# A minibinder against a luciferase-like monooxygenase family protein

## The starting interface

The target was a sequence from an Actinomycetes luciferase-like monooxygenase family protein, possibly a single domain of it. All structures and effects on binding described here came from a structure prediction model, not from experiments.

Target sequence: MRIGTTLSYAGGFTEVVDELAELEKIGLDIAFVAEAYSYDAASQLGYLAAKTSTVKLASGIFQLYTRTPTLLAMTAAGLDYVSGGRFVLGIGASGPR

Starting binder, 63 residues: SKSFDELVEEVKALLKKLGVKYLPVAPDMTSEEIQKSPVFIDDDDRVHFIKEDGSVAVYPIQN

This is the structural model for those sequences.
């Protein structure tokens, strides 16, 4: 069993980055970054990719409303590229249709 | 215009073409719920989110 986490920005982004780097050292497998109205998670995930080396990075989740499908896929591919293959795109289906 | 479900499938198709891993989360898990959930991964690369009511939502990482 491998442990994952979800990142919280209550203490600020610098503290989140430092915490993730320490958790990685003790074997954290995956970290999820949420996206709400206020901050673009893609920029945060790109920064985290540069500050970590082994932990998987994931969106939990990207909203389709803010990006075209093509841009979202290009962003995910870019994050996967700069992280060395560690990115997982969390996406959701909305309600019954 | 495209439905939400059509947009999701379009994104999945592009991800498969680009070789990017994805996690298709069910509609009953929002980003806010995920942010609050303890997370673990099993030996089959399935992600487990422990919900507030004690139930577990399980999603496979896909290529």

The binder's first helix lay against the target's helical surface from Leu64 to Ala77. Its first strand made backbone hydrogen bonds with target Leu89 and Ile91, and its second with target Arg2 and Gly4. Between these strands, its second helix met target Ala34, Gly60 and Ile61. Binder Leu23, Val47 and Phe49 gathered around target Phe32, and binder Asp45 formed a salt bridge with target Arg2.

Each trial mutated the best binder so far, called the template.

## The first helix and the strands

Trial 1 made Phe4Tyr in the first helix, where phenylalanine touched target Leu64, Tyr65, Gly92 and Ala93. Predicted binding improved, and this became the template. Tyrosine kept those contacts except Tyr65, while binder Pro24 reached target Ile91 and binder Ile34 reached target Ile61. An aromatic ring with a polar tip may suit this site beside a target loop.

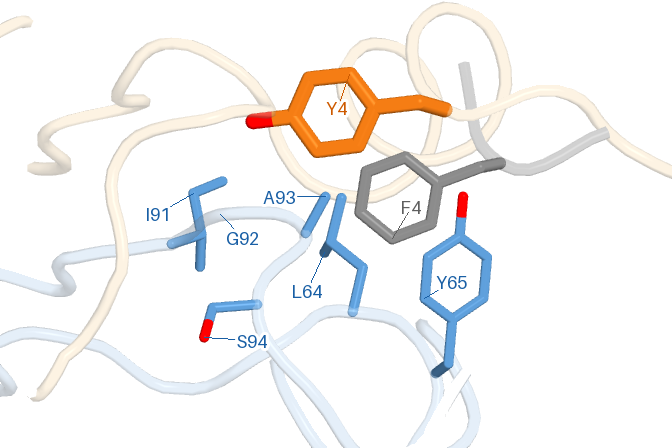
Phe4Tyr near target Leu64, Tyr65 and Gly92, with the old side chain gray, the new one orange and target residues blue. Each close-up shows one of several predicted models, with close polar atoms joined by dashes; the text goes by what most predictions agree on, which may be fewer bonds.

Trial 2 combined Ala26Gly + Ile41Val. The loop alanine had no steady contact; the second-strand isoleucine touched target Arg2, Asp29 and Ile30. The pair was predicted to bind better and was carried forward. Glycine grazed target Ala93, and valine kept only the packing and backbone bond with target Arg2. Binder Tyr4 exchanged target Ala93 for Tyr65, Ser94 and Gly95. A more flexible loop may have helped, but the trial did not separate the mutations.

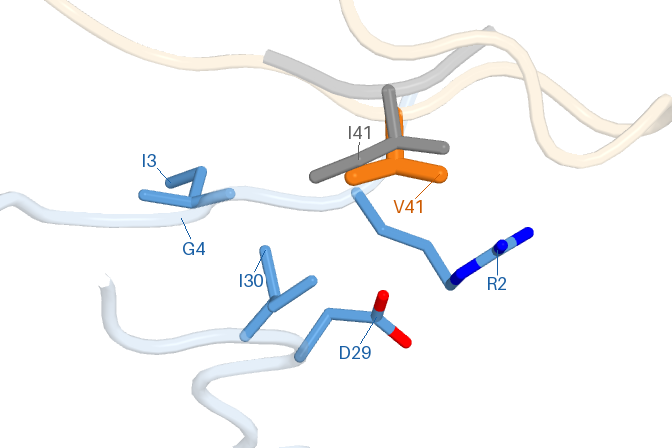
Ile41Val beside target Arg2, Asp29 and Ile30.

Trial 3, Glu10Asp + Phe49Leu, changed a first-helix contact with target Pro69 and a third-strand contact with target Phe32. Predicted binding was greatly reduced. Aspartate still touched the proline, but leucine had no steady contact, suggesting that the loss of ring-to-ring packing was costly.

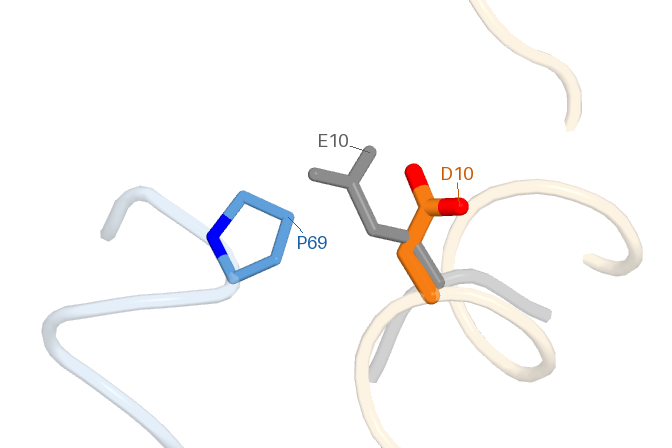
Glu10Asp beside target Pro69.

Trial 4 made Tyr4Val + Asp42Leu. The tyrosine touched target Leu64, Tyr65 and the Gly92 to Pro96 stretch, hydrogen bonding to the Gly92 backbone; the second-strand aspartate met target Met1 and Arg2. By the model, this design was far less likely to bind. Leucine preserved the aspartate's contacts, whereas valine met only target Tyr65 and Ala93. It was probably too short to span the site, though removing the aspartate's charge may also have mattered.

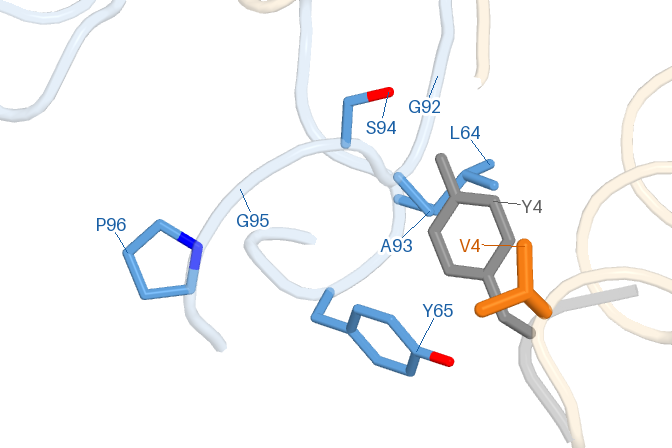
Tyr4Val among target Leu64, Tyr65 and Gly92 to Pro96.

## The second helix and the third strand

Trial 5 paired Gln35Tyr + Val47Met. The second-helix glutamine touched target Ala34 and bonded through its backbone to target Thr6; the valine rested on target Phe32. The mutations were predicted to weaken binding greatly. Tyrosine added target Ser8 but lost the hydrogen bond, and methionine added target Ile30. Either larger side chain may have disturbed the fit.

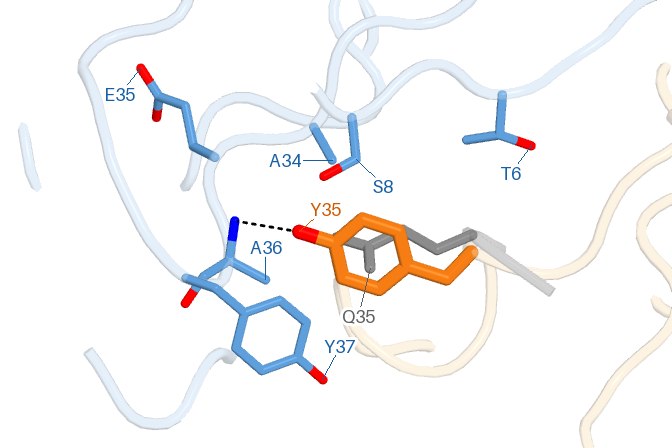
Gln35Tyr near target Thr6, Ser8 and Ala34.

## The helical face and the strand pairings

Trial 6, Glu10Phe + Leu14Ile, altered neighboring turns of the first helix. Both residues touched target Pro69, and the leucine also touched target Ala73. The design was predicted to bind worse. Phenylalanine stayed on the proline, but isoleucine left it, and binder Leu15 and Leu18 lost target Ala73. Added bulk, or branching close to the backbone, may have shifted the helix.

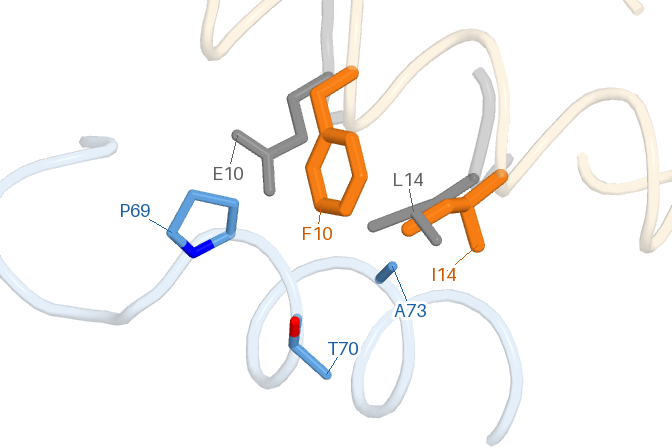
Glu10Phe + Leu14Ile against target Pro69, Thr70 and Ala73.

Trial 7 made Val41Asn alone, where valine packed against target Arg2 and paired with its backbone. Predicted binding was sharply reduced. The model could not place the binder with confidence, so no new contacts could be trusted. Asparagine is polar and favors strands less than valine does, which may have undermined the pairing.

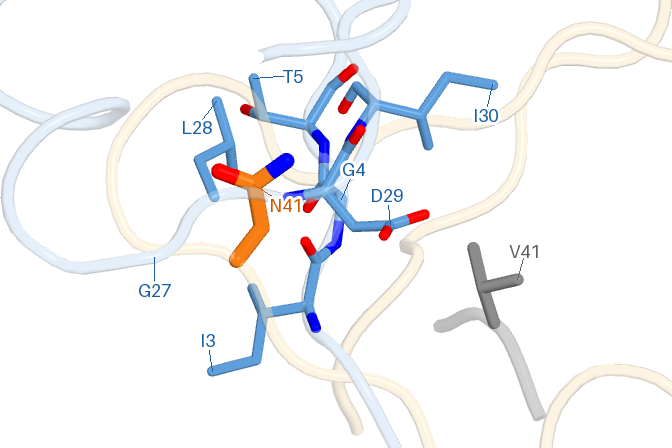
Val41Asn, laid onto the template's pose, near target Ile3, Gly4, Asp29 and Ile30.

Trial 8 combined Tyr4Gln + Val11Trp in the first helix. The tyrosine bridged target Leu64 and Tyr65 to the Gly92 to Pro96 stretch, and the valine touched target Pro69 and Leu72. The model made this design less likely to bind. Glutamine held only target Tyr65, with a hydrogen bond, while tryptophan added target Leu64 and Ile91. The new ring apparently did not make up for the lost bridge.

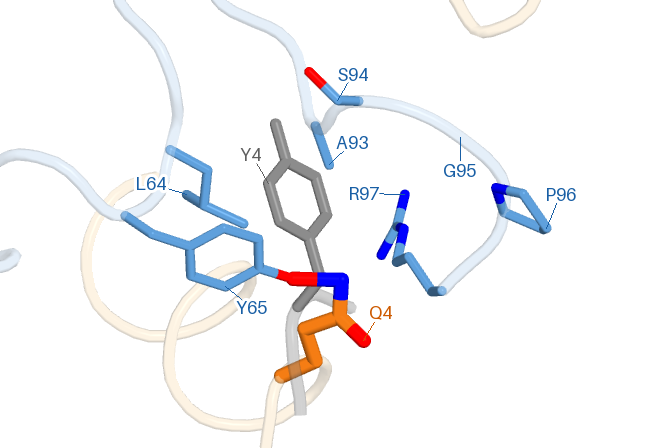
Tyr4Gln near target Leu64, Tyr65 and Ala93 to Arg97.

Trial 9 made Leu23Ser + Thr30Trp. The first-strand leucine covered target Phe32 and paired with target Leu89 and Ile91; the loop threonine had no lasting contact. Much worse binding was predicted. Serine merely brushed target Val88 and Leu89, losing the packing and backbone bonds, while tryptophan reached target Ala34 and Ala36. The leucine's hydrophobic side chain probably helped hold its strand in place.

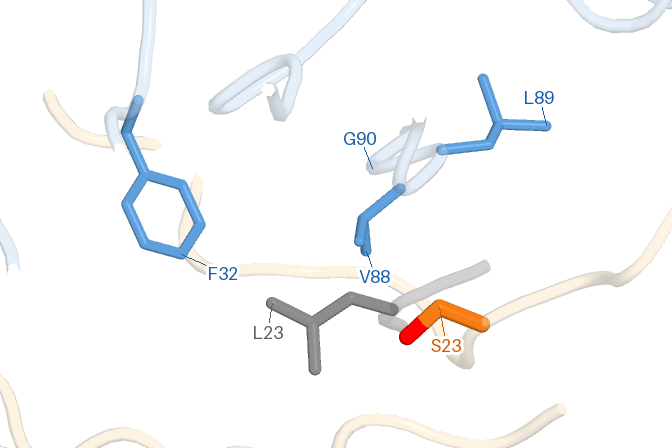
Leu23Ser beside target Phe32, Val88 and Leu89.

Trial 10 was Leu15Phe + Asp45Asn. The first-helix leucine touched target Ala73 and Leu89, and the third-strand aspartate made the salt bridge to target Arg2. The pair was predicted to weaken binding substantially. Phenylalanine added target Leu72 and Ala76, and asparagine replaced the salt bridge with a hydrogen bond. Lost charge attraction, crowding under the helix, or both could have been responsible.

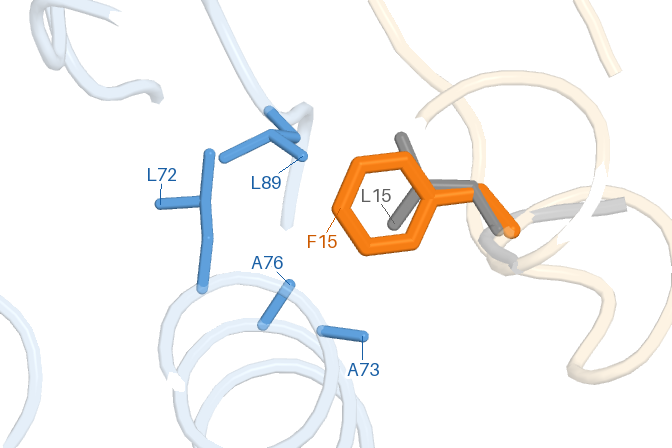
Leu15Phe among target Leu72, Ala73, Ala76 and Leu89.

## Around the second helix

Trial 11 made Asp5Glu + Gln35Lys. The first-helix aspartate grazed target Ala93, and the glutamine met target Thr6 and Ala34. Predicted binding was reduced. Glutamate made no steady contact, lysine kept the glutamine's contacts, and binder Asp42 lost target Met1. These small changes did not clearly explain the result.

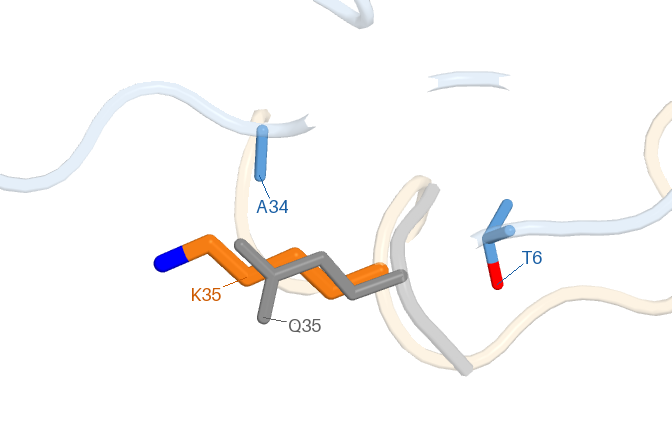
Gln35Lys beside target Thr6 and Ala34.

Trial 12 combined Pro24Val + Ile34Met. The first-strand proline touched target Ala93, and the second-helix isoleucine touched target Gly60. By the model, this design was more likely to bind, and it became the template. Valine added target Ile91; methionine added target Phe32 and Ile61, plus a backbone hydrogen bond to target Thr6. Valine suits a strand better than proline, and flexible methionine reaches farther than isoleucine, so either could have helped.

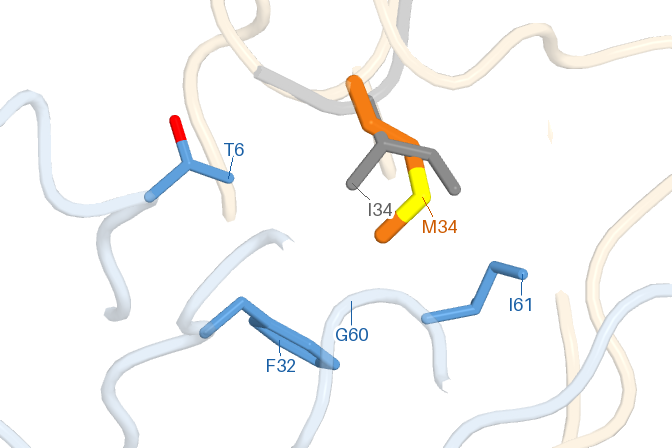
Ile34Met among target Thr6, Phe32, Gly60 and Ile61.

## The strands and their flanking loops

Trial 13, Val41Ile, restored the starting residue where valine met target Arg2. Predicted binding was essentially unchanged, and the template kept valine. Isoleucine regained target Asp29 and Ile30 without evident benefit. Either branched hydrophobic residue seemed adequate, hinting that Ala26Gly mattered more in trial 2, although the template had since changed.

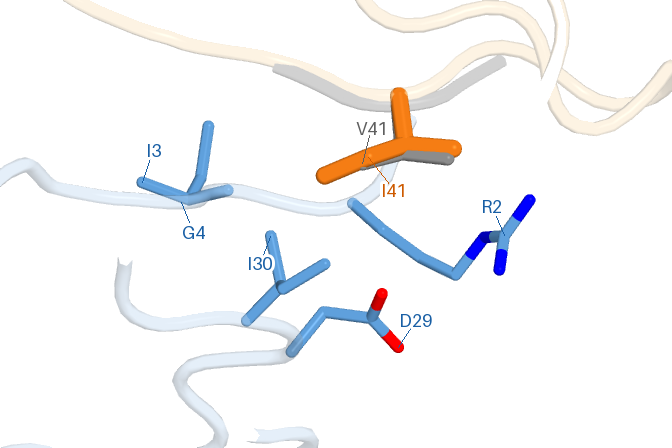
Val41Ile beside target Arg2, Asp29 and Ile30.

Trial 14 paired Gln35Ser + Ile61Trp. The glutamine met target Thr6 and Ala34, and the isoleucine, near the binder's C-terminus, touched target Val88. This design was predicted to bind far worse. Serine kept the backbone bond but lost target Ala34, while tryptophan added target Ile30. Lost packing at one site and excess bulk at the other were both plausible causes.

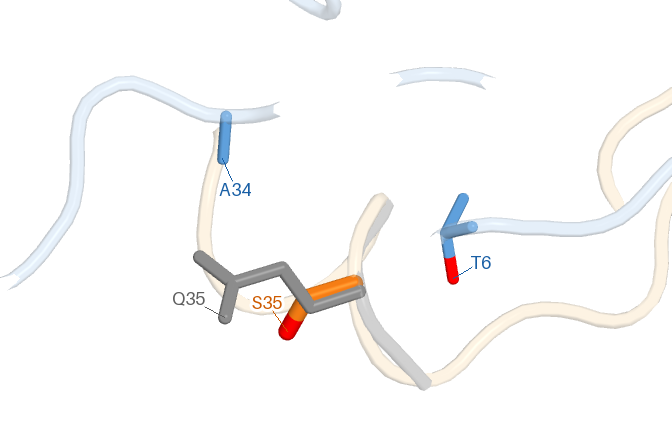
Gln35Ser beside target Thr6 and Ala34.

Trial 15 made Val20Phe in the loop after the first helix, where valine touched target Ala76 and Ala77. Binding was about as likely as before, by the model, and valine stayed. The ring lay against target Ala77 and Asp80, and binder Leu18 lost target Ala73. Contacts seemed to be traded without net gain.

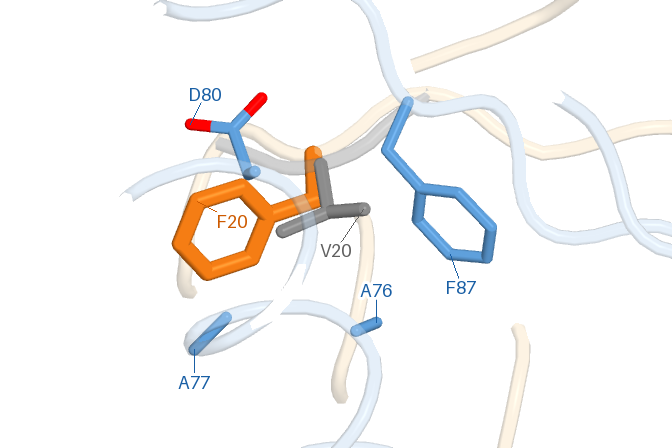
Val20Phe near target Ala76, Ala77, Asp80 and Phe87.

Trial 16, Val20Ser + Val25Met, changed that same loop valine and a first-strand valine that touched target Ile61 and paired with target Ile91 and Ala93. The mutations were predicted to weaken binding. Serine only skimmed the target helix. Methionine kept the strand contacts and added target Phe32, but binder Gln35 exchanged its bond to target Thr6 for one to target Leu7. Either lost hydrophobic cover or this rearrangement may have been the cost.

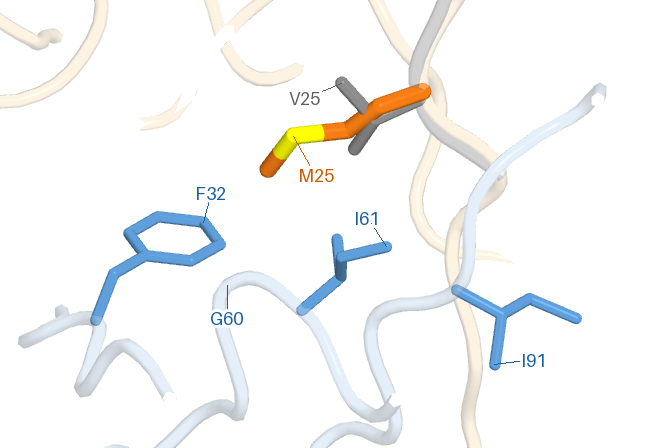
Val25Met among target Phe32, Gly60, Ile61 and Ile91.

Trial 17 made Ile61Tyr alone, at the binder's contact with target Val88. Predicted binding was reduced. Like tryptophan before it, tyrosine kept that contact and added target Ile30, suggesting that a large aromatic fitted here less well than isoleucine despite touching more.

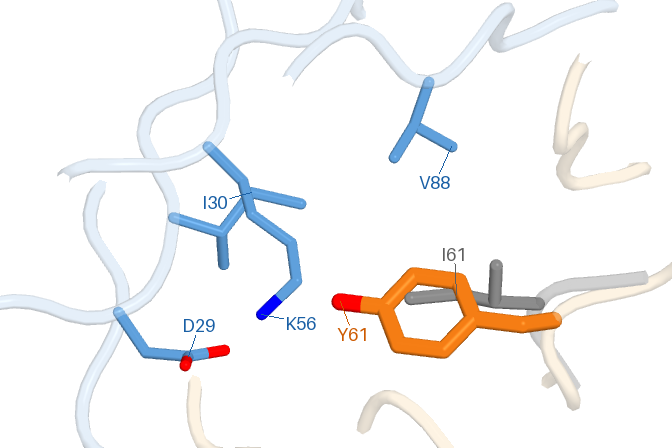
Ile61Tyr near target Ile30 and Val88.

## What the target wants from a binder

The best design came from trial 12 and carried Phe4Tyr + Pro24Val + Ala26Gly + Ile34Met + Ile41Val. It was predicted to bind far better than the start, with a confidently modelled interface.

Final binder: SKSYDELVEEVKALLKKLGVKYLVVGPDMTSEEMQKSPVFVDDDDRVHFIKEDGSVAVYPIQN

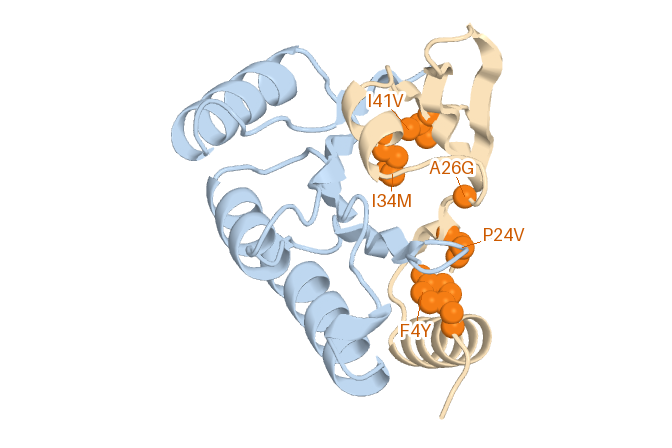
The final complex, with the target pale blue, the binder pale orange and side chains that differ from the start as orange spheres.

The predictions favored backbone pairing along both target strands, supported by hydrophobic side chains: leucine at binder position 23, valine at 24 and 25, and valine or isoleucine at 41. They favored covering target Phe32 with binder Leu23, Met34, Val47 and Phe49, and keeping binder Asp45 opposite target Arg2. On the first helix, they preferred tyrosine at position 4, with aliphatic residues at 11, 14 and 15. Binder Gly26 and Gln35 also belonged to the favored design, while position 20 accepted valine or phenylalanine.

Single mutations argued against asparagine at binder position 41 and tyrosine in place of isoleucine at 61. Paired mutations argued, less certainly, against removing the rings at 4 or 49, placing serine at 20 or 23, neutralizing 45, or replacing the glutamine at 35. Larger side chains often touched more of the target without improving predicted binding, so the predictions favored added reach only where the strand pairing and core packing survived.